The target was an HNH nuclease domain-containing protein from Gammaproteobacteria.

Target sequence: MSKNWEYAAGLLWPVLVAAAKDRRKPIYGELAPLIQTNPLSVGNALEPIQAYCMDSKLPPLSAIVVGKTTGLPGGGFIAWDIDDIETAFEKVFDYPWSSIPNPFGGFSENDTIESLSNELIKAPSKAKEIYTKVKIRGTAQRIFRAALLKAYDCKCAICGFSFMEALEAAHIIPWSKAKPEERISPCNGVLLCSNHHRLFDVGIIKITTGFEILHGAAGRDYSDADRAATVLFNSELLRLPKDISVRPSVELIKKRNQAYEH

Starting nanobody sequence: QVQLQESGGGLVQAGGSLRLSCAASGSTSNINLMGWYRQAPGKEREFVATIFRNGRTDYADSVKGRFTISRDNAKNTVYLQMNSLKPEDTAVYYCAVRLRRSYGGPLPPFYWGQGTQVTVSS

In silico complex, binder last:
């Protein structure tokens, strides 16, 4: 299926592991039938595998998939210097892959960014389960953003700006400090336009446990544009989701505000 | 609906003082912003001062240190004490009020008074 490459990656992973154990380099045409695609699209299923190995500091398992004529990985391969590819092959072949469970084995054919974000909105308590399944930070962040876009009706929670290209999923507890159950939870997020996201991150705009916007940059000269973006929202309520279950967590707001106090 | 009644404008010599008042009536239970804007002939309406329900104030640079905004929440009234007036302060002064928005809702519109003339002679 062209639209679920993580599922396809899950089908290929055990095949590539078996090939690595045999010190064999499968060709693209050999793999294409296994995921019901043409050889030119196989690279799309290799991208999640490449990203996982890079994030996890594993040998580049996808390197061993080569062109029939070239004996080399295709143009989408970025995990290793192609002029040093023989070293990558040896690292892949020598790695004990049986110690690594299939990282994509939990995906079903219907697990898309859209379906997982819908599941997350319907049952925010499943955030940890969905995060654990995905394994790739970039994909997890896209699910989180898609969920917040739905929850906030594609509008900045401060100003109502609605061009989704400049709407961002702001974390209340930053990713680096968030627990697995928090990282993609809608309750650990607020949908903000780029300007308000930056002002929120640096603490110029704060949010209270009563969902009130506070503007704290006293003593500076403001342009009319500055006032329109900051001062005029002071003491206003956030534009919150209608669904209470996906609104920001009061406990996480409290925790954030304590951290910013030092 | 909110109705605004302004008072306190008039003619004053440069260096003098005036105190503007604006009383809000009607659906006033959830007023967040009360403030003053002004418009001189041939110019756009410009910000003067605001005061929020939590007591925070903000002033245009041109009036900082000369004007003081305050509010009486029991009377739903906002005041502008204007000291050290200059001819450049000559304008129609408009009271502005904005209710606090509801959850999920857009920012409410401003309610505006009819304006009161302030004239500062040199």

All structures and binding outcomes here are predictions drawn from modeled interfaces, and none was measured.

## Round 1: L33Q

Binder L33 in CDR1 (numbering is sequential along each chain) only grazed target L232. With L33Q, computed binding went down sharply, and the starting design remained the incumbent. The variant could not be placed reliably, so contacts do not explain the loss.

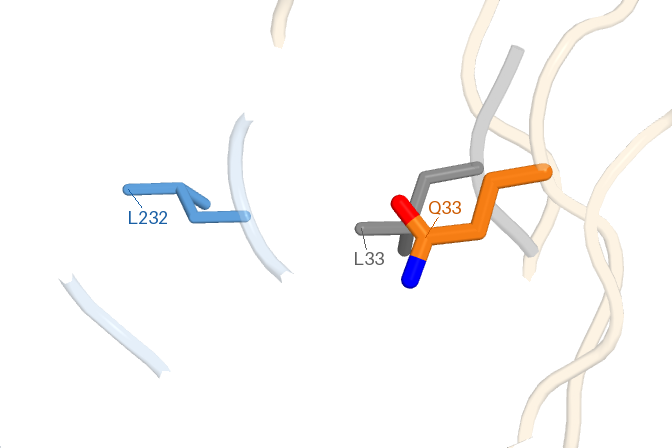
L33Q beside target L232, with the old side chain gray, the new one orange and the target blue. In every panel, a dashed line is a polar contact in that particular model; the discussion ignores those that don't recur across predictions.

## Round 2: N54D/R56L/Y103G

In CDR2, N54 hydrogen-bonded to target N234 and S235, and R56 to the backbone of target H215. In CDR3, Y103 lay against target L240. Predicted affinity rose greatly, making N54D/R56L/Y103G the incumbent. D54 kept both partners, L56 settled against target N234, and G103 only brushed target L237 and L238. Leucine may suit this surface better than a long, charged arginine, but no mutation could be credited individually.

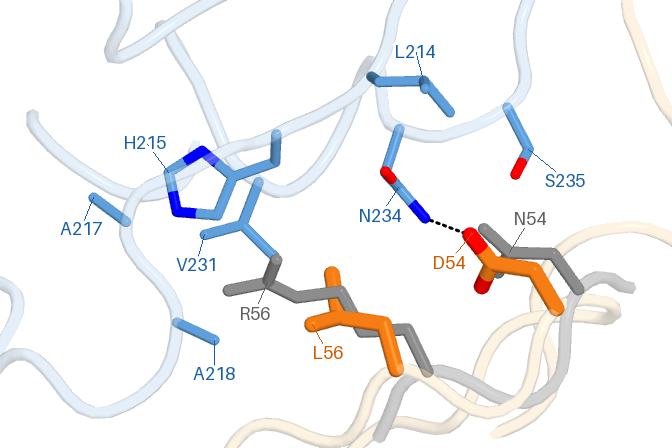
R56L and N54D near target H215, V231, N234 and S235.

## Round 3: R98L/G105N/P106D

In CDR3, R98 formed a salt bridge with target E236 and a hydrogen bond to the backbone of target L232, while G105 and P106 skimmed target R239. The result was a large predicted loss. No dependable complex emerged, but leucine can make neither of arginine's polar interactions, which was one plausible cause.

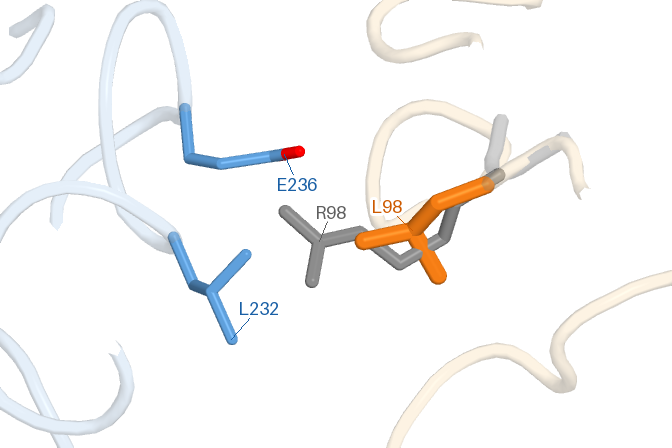
R98L overlaid on the incumbent's pose, with target L232 and E236.

## Round 4: T57I

T57 in CDR2 had no persistent contact with the target. Predicted affinity increased with T57I, which was carried forward into the incumbent. Isoleucine made no lasting contact either, leaving the gain unexplained, though an effect on the shape of CDR2 was possible.

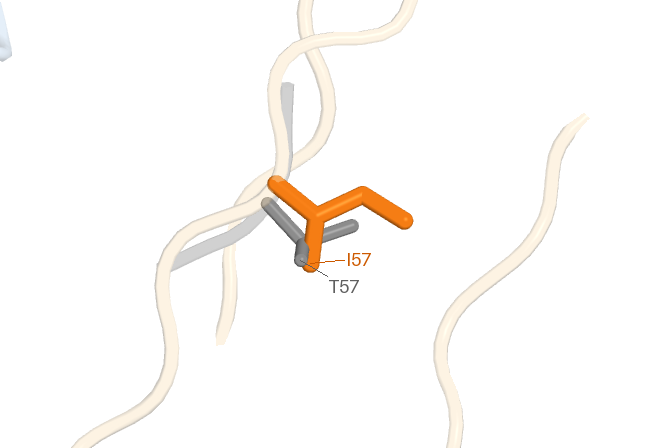
T57I, with no target residue close enough to be drawn.

## Round 5: L33R/F52M/G104R

F52 in CDR2 rested against target V231 and N234. Binder L33 lightly touched target L232, as G104 in CDR3 did target L237, L238 and R239. Computed binding dropped steeply, and no reliable arrangement was found. The arginines may have crowded the interface, or methionine may have replaced the aromatic ring poorly.

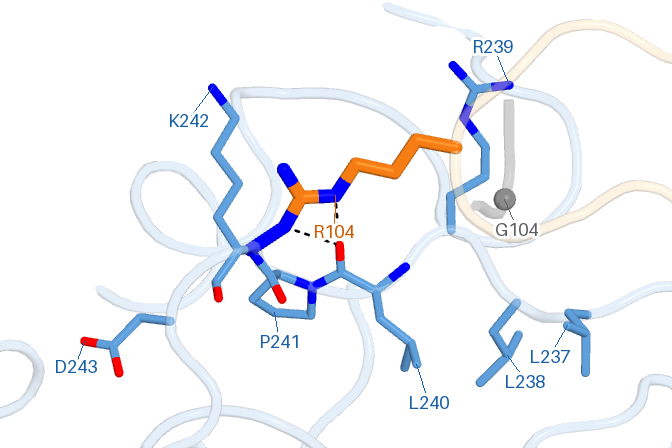
G104R beside the target stretch from L237 to D243.

## Round 6: F52Y/Y59L/R100H

F52 contacted target V231 and N234, and the backbone of Y59 in CDR2 hydrogen-bonded to target R227. R100 in CDR3 lay along target E212 and L237, forming a salt bridge with the former and a hydrogen bond to the target's S235 backbone. Predicted affinity was essentially unchanged, and the incumbent stayed.

Y52 kept the ring's contacts and added a hydrogen bond to the backbone of target V231. H100 held on to target S235 but lost the salt bridge, L59 scarcely reached target R227, and binder N32 no longer leaned on S235. Gains and losses may have canceled.

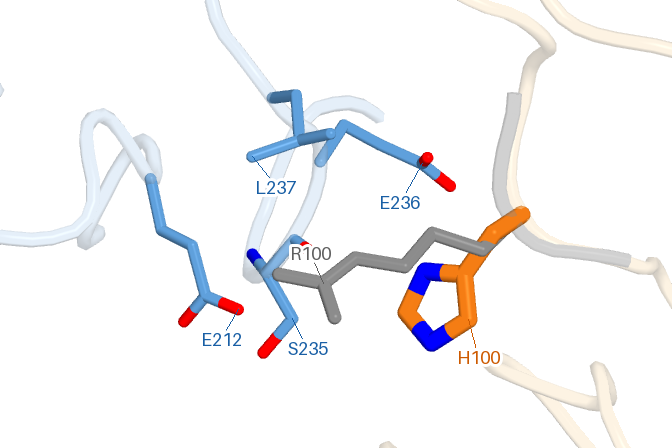
R100H with target E212, S235, E236 and L237.

## Round 7: D58Y/R98Y/P106Y

D58 in CDR2 formed a salt bridge with target R227 and sat against target Y222 and V231. R98 linked target L232 and E236, while P106 had no stable partner. Predicted affinity fell far below the incumbent's. The binding mode was unresolved, but removing the charges behind both salt bridges probably contributed.

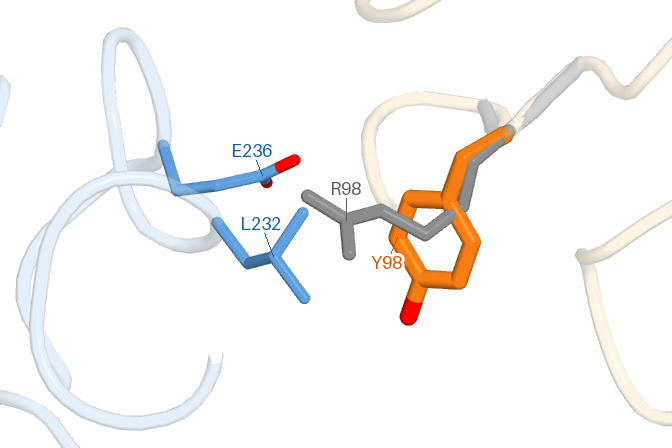
R98Y superimposed on the incumbent's pose, near target L232 and E236.

## Round 8: F52Y/R101L/G105S

R101 in CDR3 hydrogen-bonded to the target backbone at A157, I158 and L237, and through its own backbone to target E236. F52 met target V231 and N234, and G105 grazed target R239. A large predicted loss followed, with no trustworthy placement. Since F52Y had been tolerated in round 6's combination, suspicion fell on R101L, whose side chain cannot donate hydrogen bonds, although G105S could also have mattered.

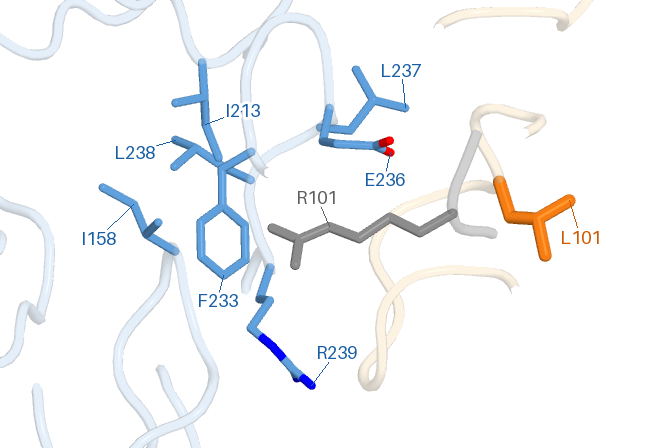
R101L among target I158, E236, L237 and R239.

## Round 9: D54Q/R98W/G104W

D54 hydrogen-bonded to target N234 and S235, R98 engaged target L232 and E236, and G104 skirted target L237 through R239. Computed binding went down heavily. Without a credible complex, the loss of arginine's charge could not be separated from the tryptophans' bulk or glutamine's longer reach.

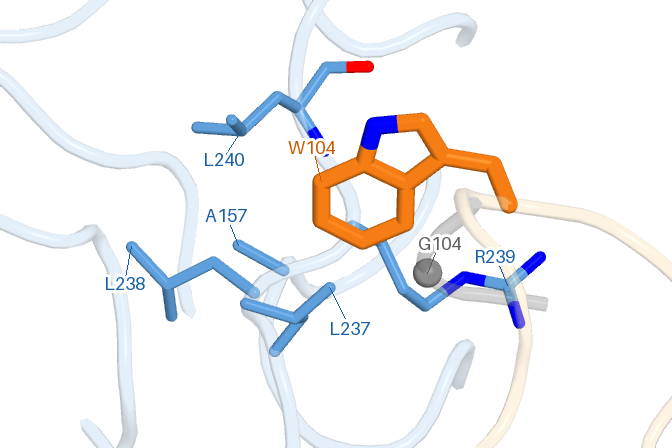
G104W laid onto the incumbent's pose, near target A157 and L237 through L240.

## Round 10: R53Y/D58Y/R100E

R53 in CDR2 made only glancing contact with target S235, whereas D58 and R100 formed salt bridges with target R227 and E212, respectively. Predicted affinity decreased greatly, and the variant's position was uncertain. Neither bridge could survive these mutations, and E100 might also have repelled target E212.

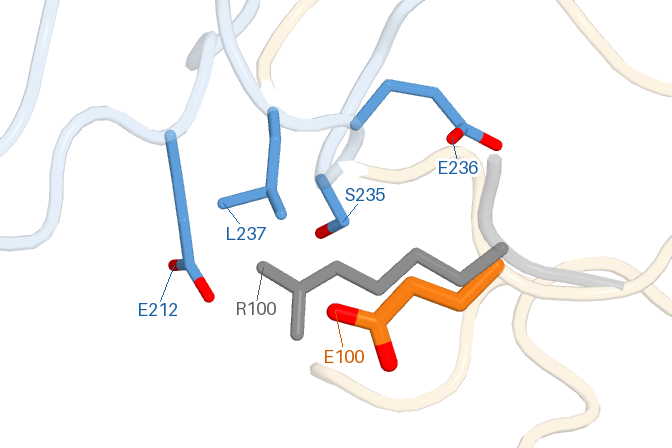
R100E overlaid on the incumbent's pose, with target E212, S235, E236 and L237.

## Round 11: R98L

This mutation changed only the arginine that bonded to target E236 and the L232 backbone. Predicted affinity fell sharply. L98 merely brushed target L232, and contacts vanished elsewhere: binder N32 with target S235, binder D58 with target V231, and a salt bridge from framework K64 to target D221. R98 therefore appeared to help seat the whole nanobody, and its removal may have been enough to account for rounds 3, 7 and 9.

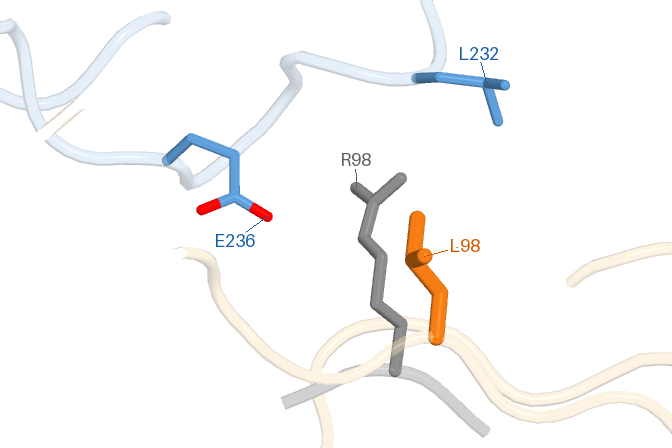
R98L beside target L232 and E236.

## Round 12: L107S

L107 in CDR3 nestled against target F233 and E236. With serine there, computed binding went down. S107 made only faint contact with target F233 and R239, although binder R101 gained packing against R239. A small polar side chain probably could not replace leucine's hydrophobic cover of the F233 ring.

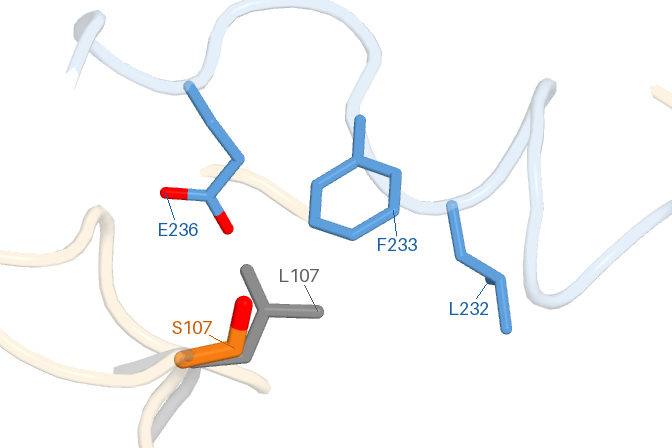
L107S with target L232, F233 and E236.

## Round 13: D58A/L99Y/R100E

D58 paired with target R227 and touched target Y222 and V231. In CDR3, L99 just reached target E236, and R100 paired with target E212. The combination brought a large predicted loss and no convincing complex. As in round 10, both charge pairs were removed together, which suggested that they mattered without showing which mattered more or ruling out L99Y.

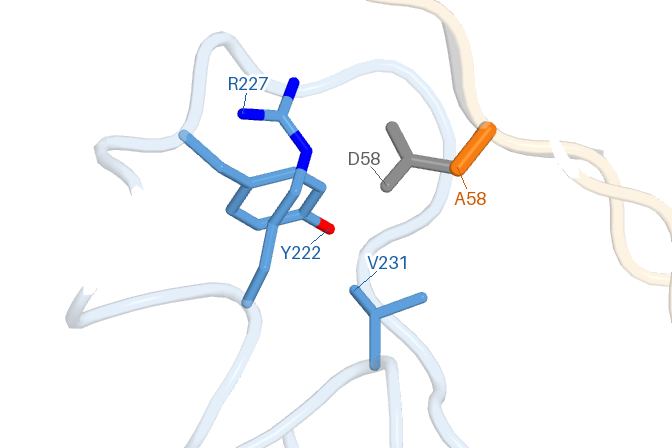
D58A superimposed on the incumbent's pose, with target Y222, R227 and V231.

## Round 14: L56F/R98P/L99E

L56 lay against target H215 and N234, R98 held target L232 and E236, and L99 skimmed that same glutamate. Predicted affinity decreased steeply, and the new contacts could not be established. Losing R98 was the likeliest cause, perhaps compounded by proline's backbone constraint and a new negative charge near target E236.

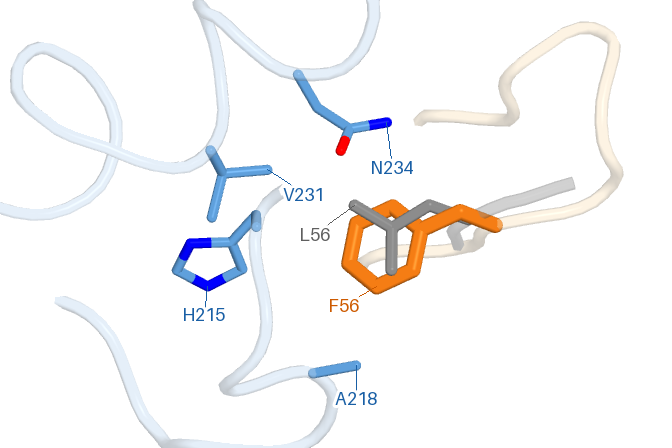
L56F laid onto the incumbent's pose, with target H215, A218, V231 and N234.

## Round 15: F52W

F52W enlarged the ring that rested on target V231 and N234. Computed binding went far down. W52 kept both partners and also reached target L232, but binder D58 lost its contact with V231. The larger ring may have disturbed the neighboring fit despite touching more of the target.

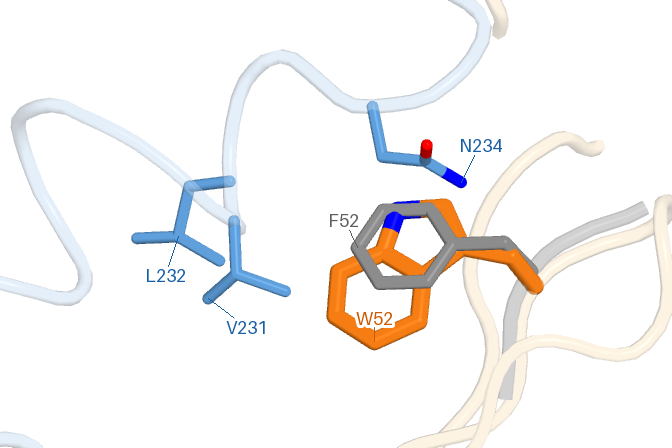
F52W against target V231, L232 and N234.

## Round 16: F52S

F52S replaced the same ring, next to target V231 and N234, with a small polar side chain. The predicted loss was large. S52 hydrogen-bonded to target N234, which apparently did not compensate for the missing packing. Together with rounds 6 and 15, this suggested a site sized for a single aromatic ring.

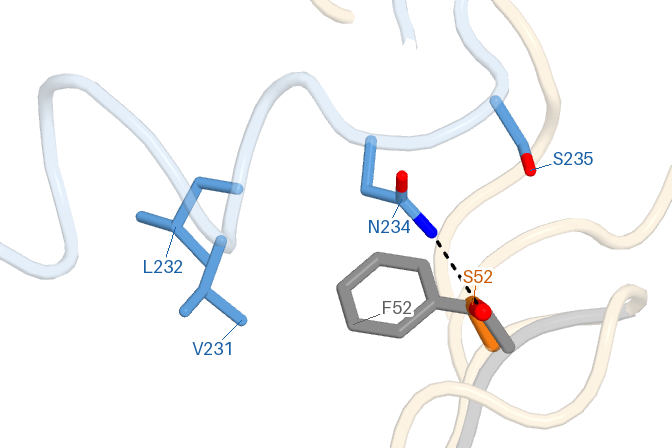
F52S with target V231, L232, N234 and S235.

## The final design

The best design was the incumbent from round 4, carrying N54D/R56L/T57I/Y103G. Its predicted affinity was far above the starting design's, and its interface was modeled with moderate confidence.

Final sequence: QVQLQESGGGLVQAGGSLRLSCAASGSTSNINLMGWYRQAPGKEREFVATIFRDGLIDYADSVKGRFTISRDNAKNTVYLQMNSLKPEDTAVYYCAVRLRRSGGGPLPPFYWGQGTQVTVSS

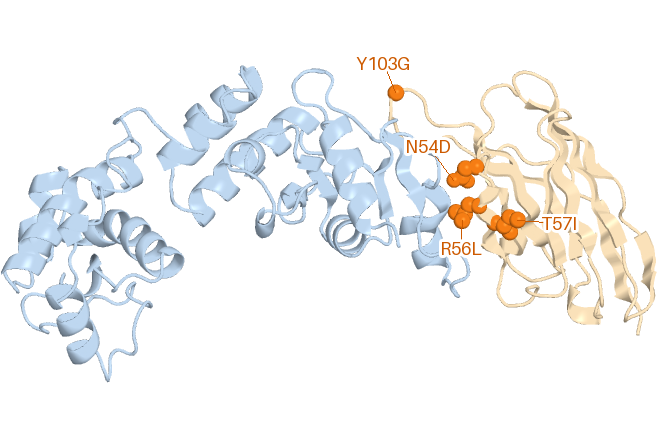
The whole final complex, with the target pale blue, the binder pale orange and the side chains changed from the start as orange spheres.

## What the predictions favored

The predictions favored a binder that gripped the target's V231 to L237 stretch, with charge pairs on the flanks. The clearest preferences, each backed by single mutations, were arginine at binder position 98 for target E236 and the L232 backbone, phenylalanine at 52 for target V231 and N234, and hydrophobic leucine at 107 for target F233. Tyrosine at 52 was tolerated in one combination.

Support was less direct for binder D58 opposite target R227, R101 against the target backbone, and R100 opposite target E212, where histidine was also tolerated in combination. Binder D54, L56 and G103 were favored as a set, and I57 helped without a lasting contact. Binder N32, F47, Y59 and K64 also met the target, though their individual contributions went untested.

The predictions argued against replacing R98, putting tryptophan or serine at 52, and trading L33 or L107 for polar side chains. More tentatively, they disfavored an acidic residue at 100 and bulky residues at 104.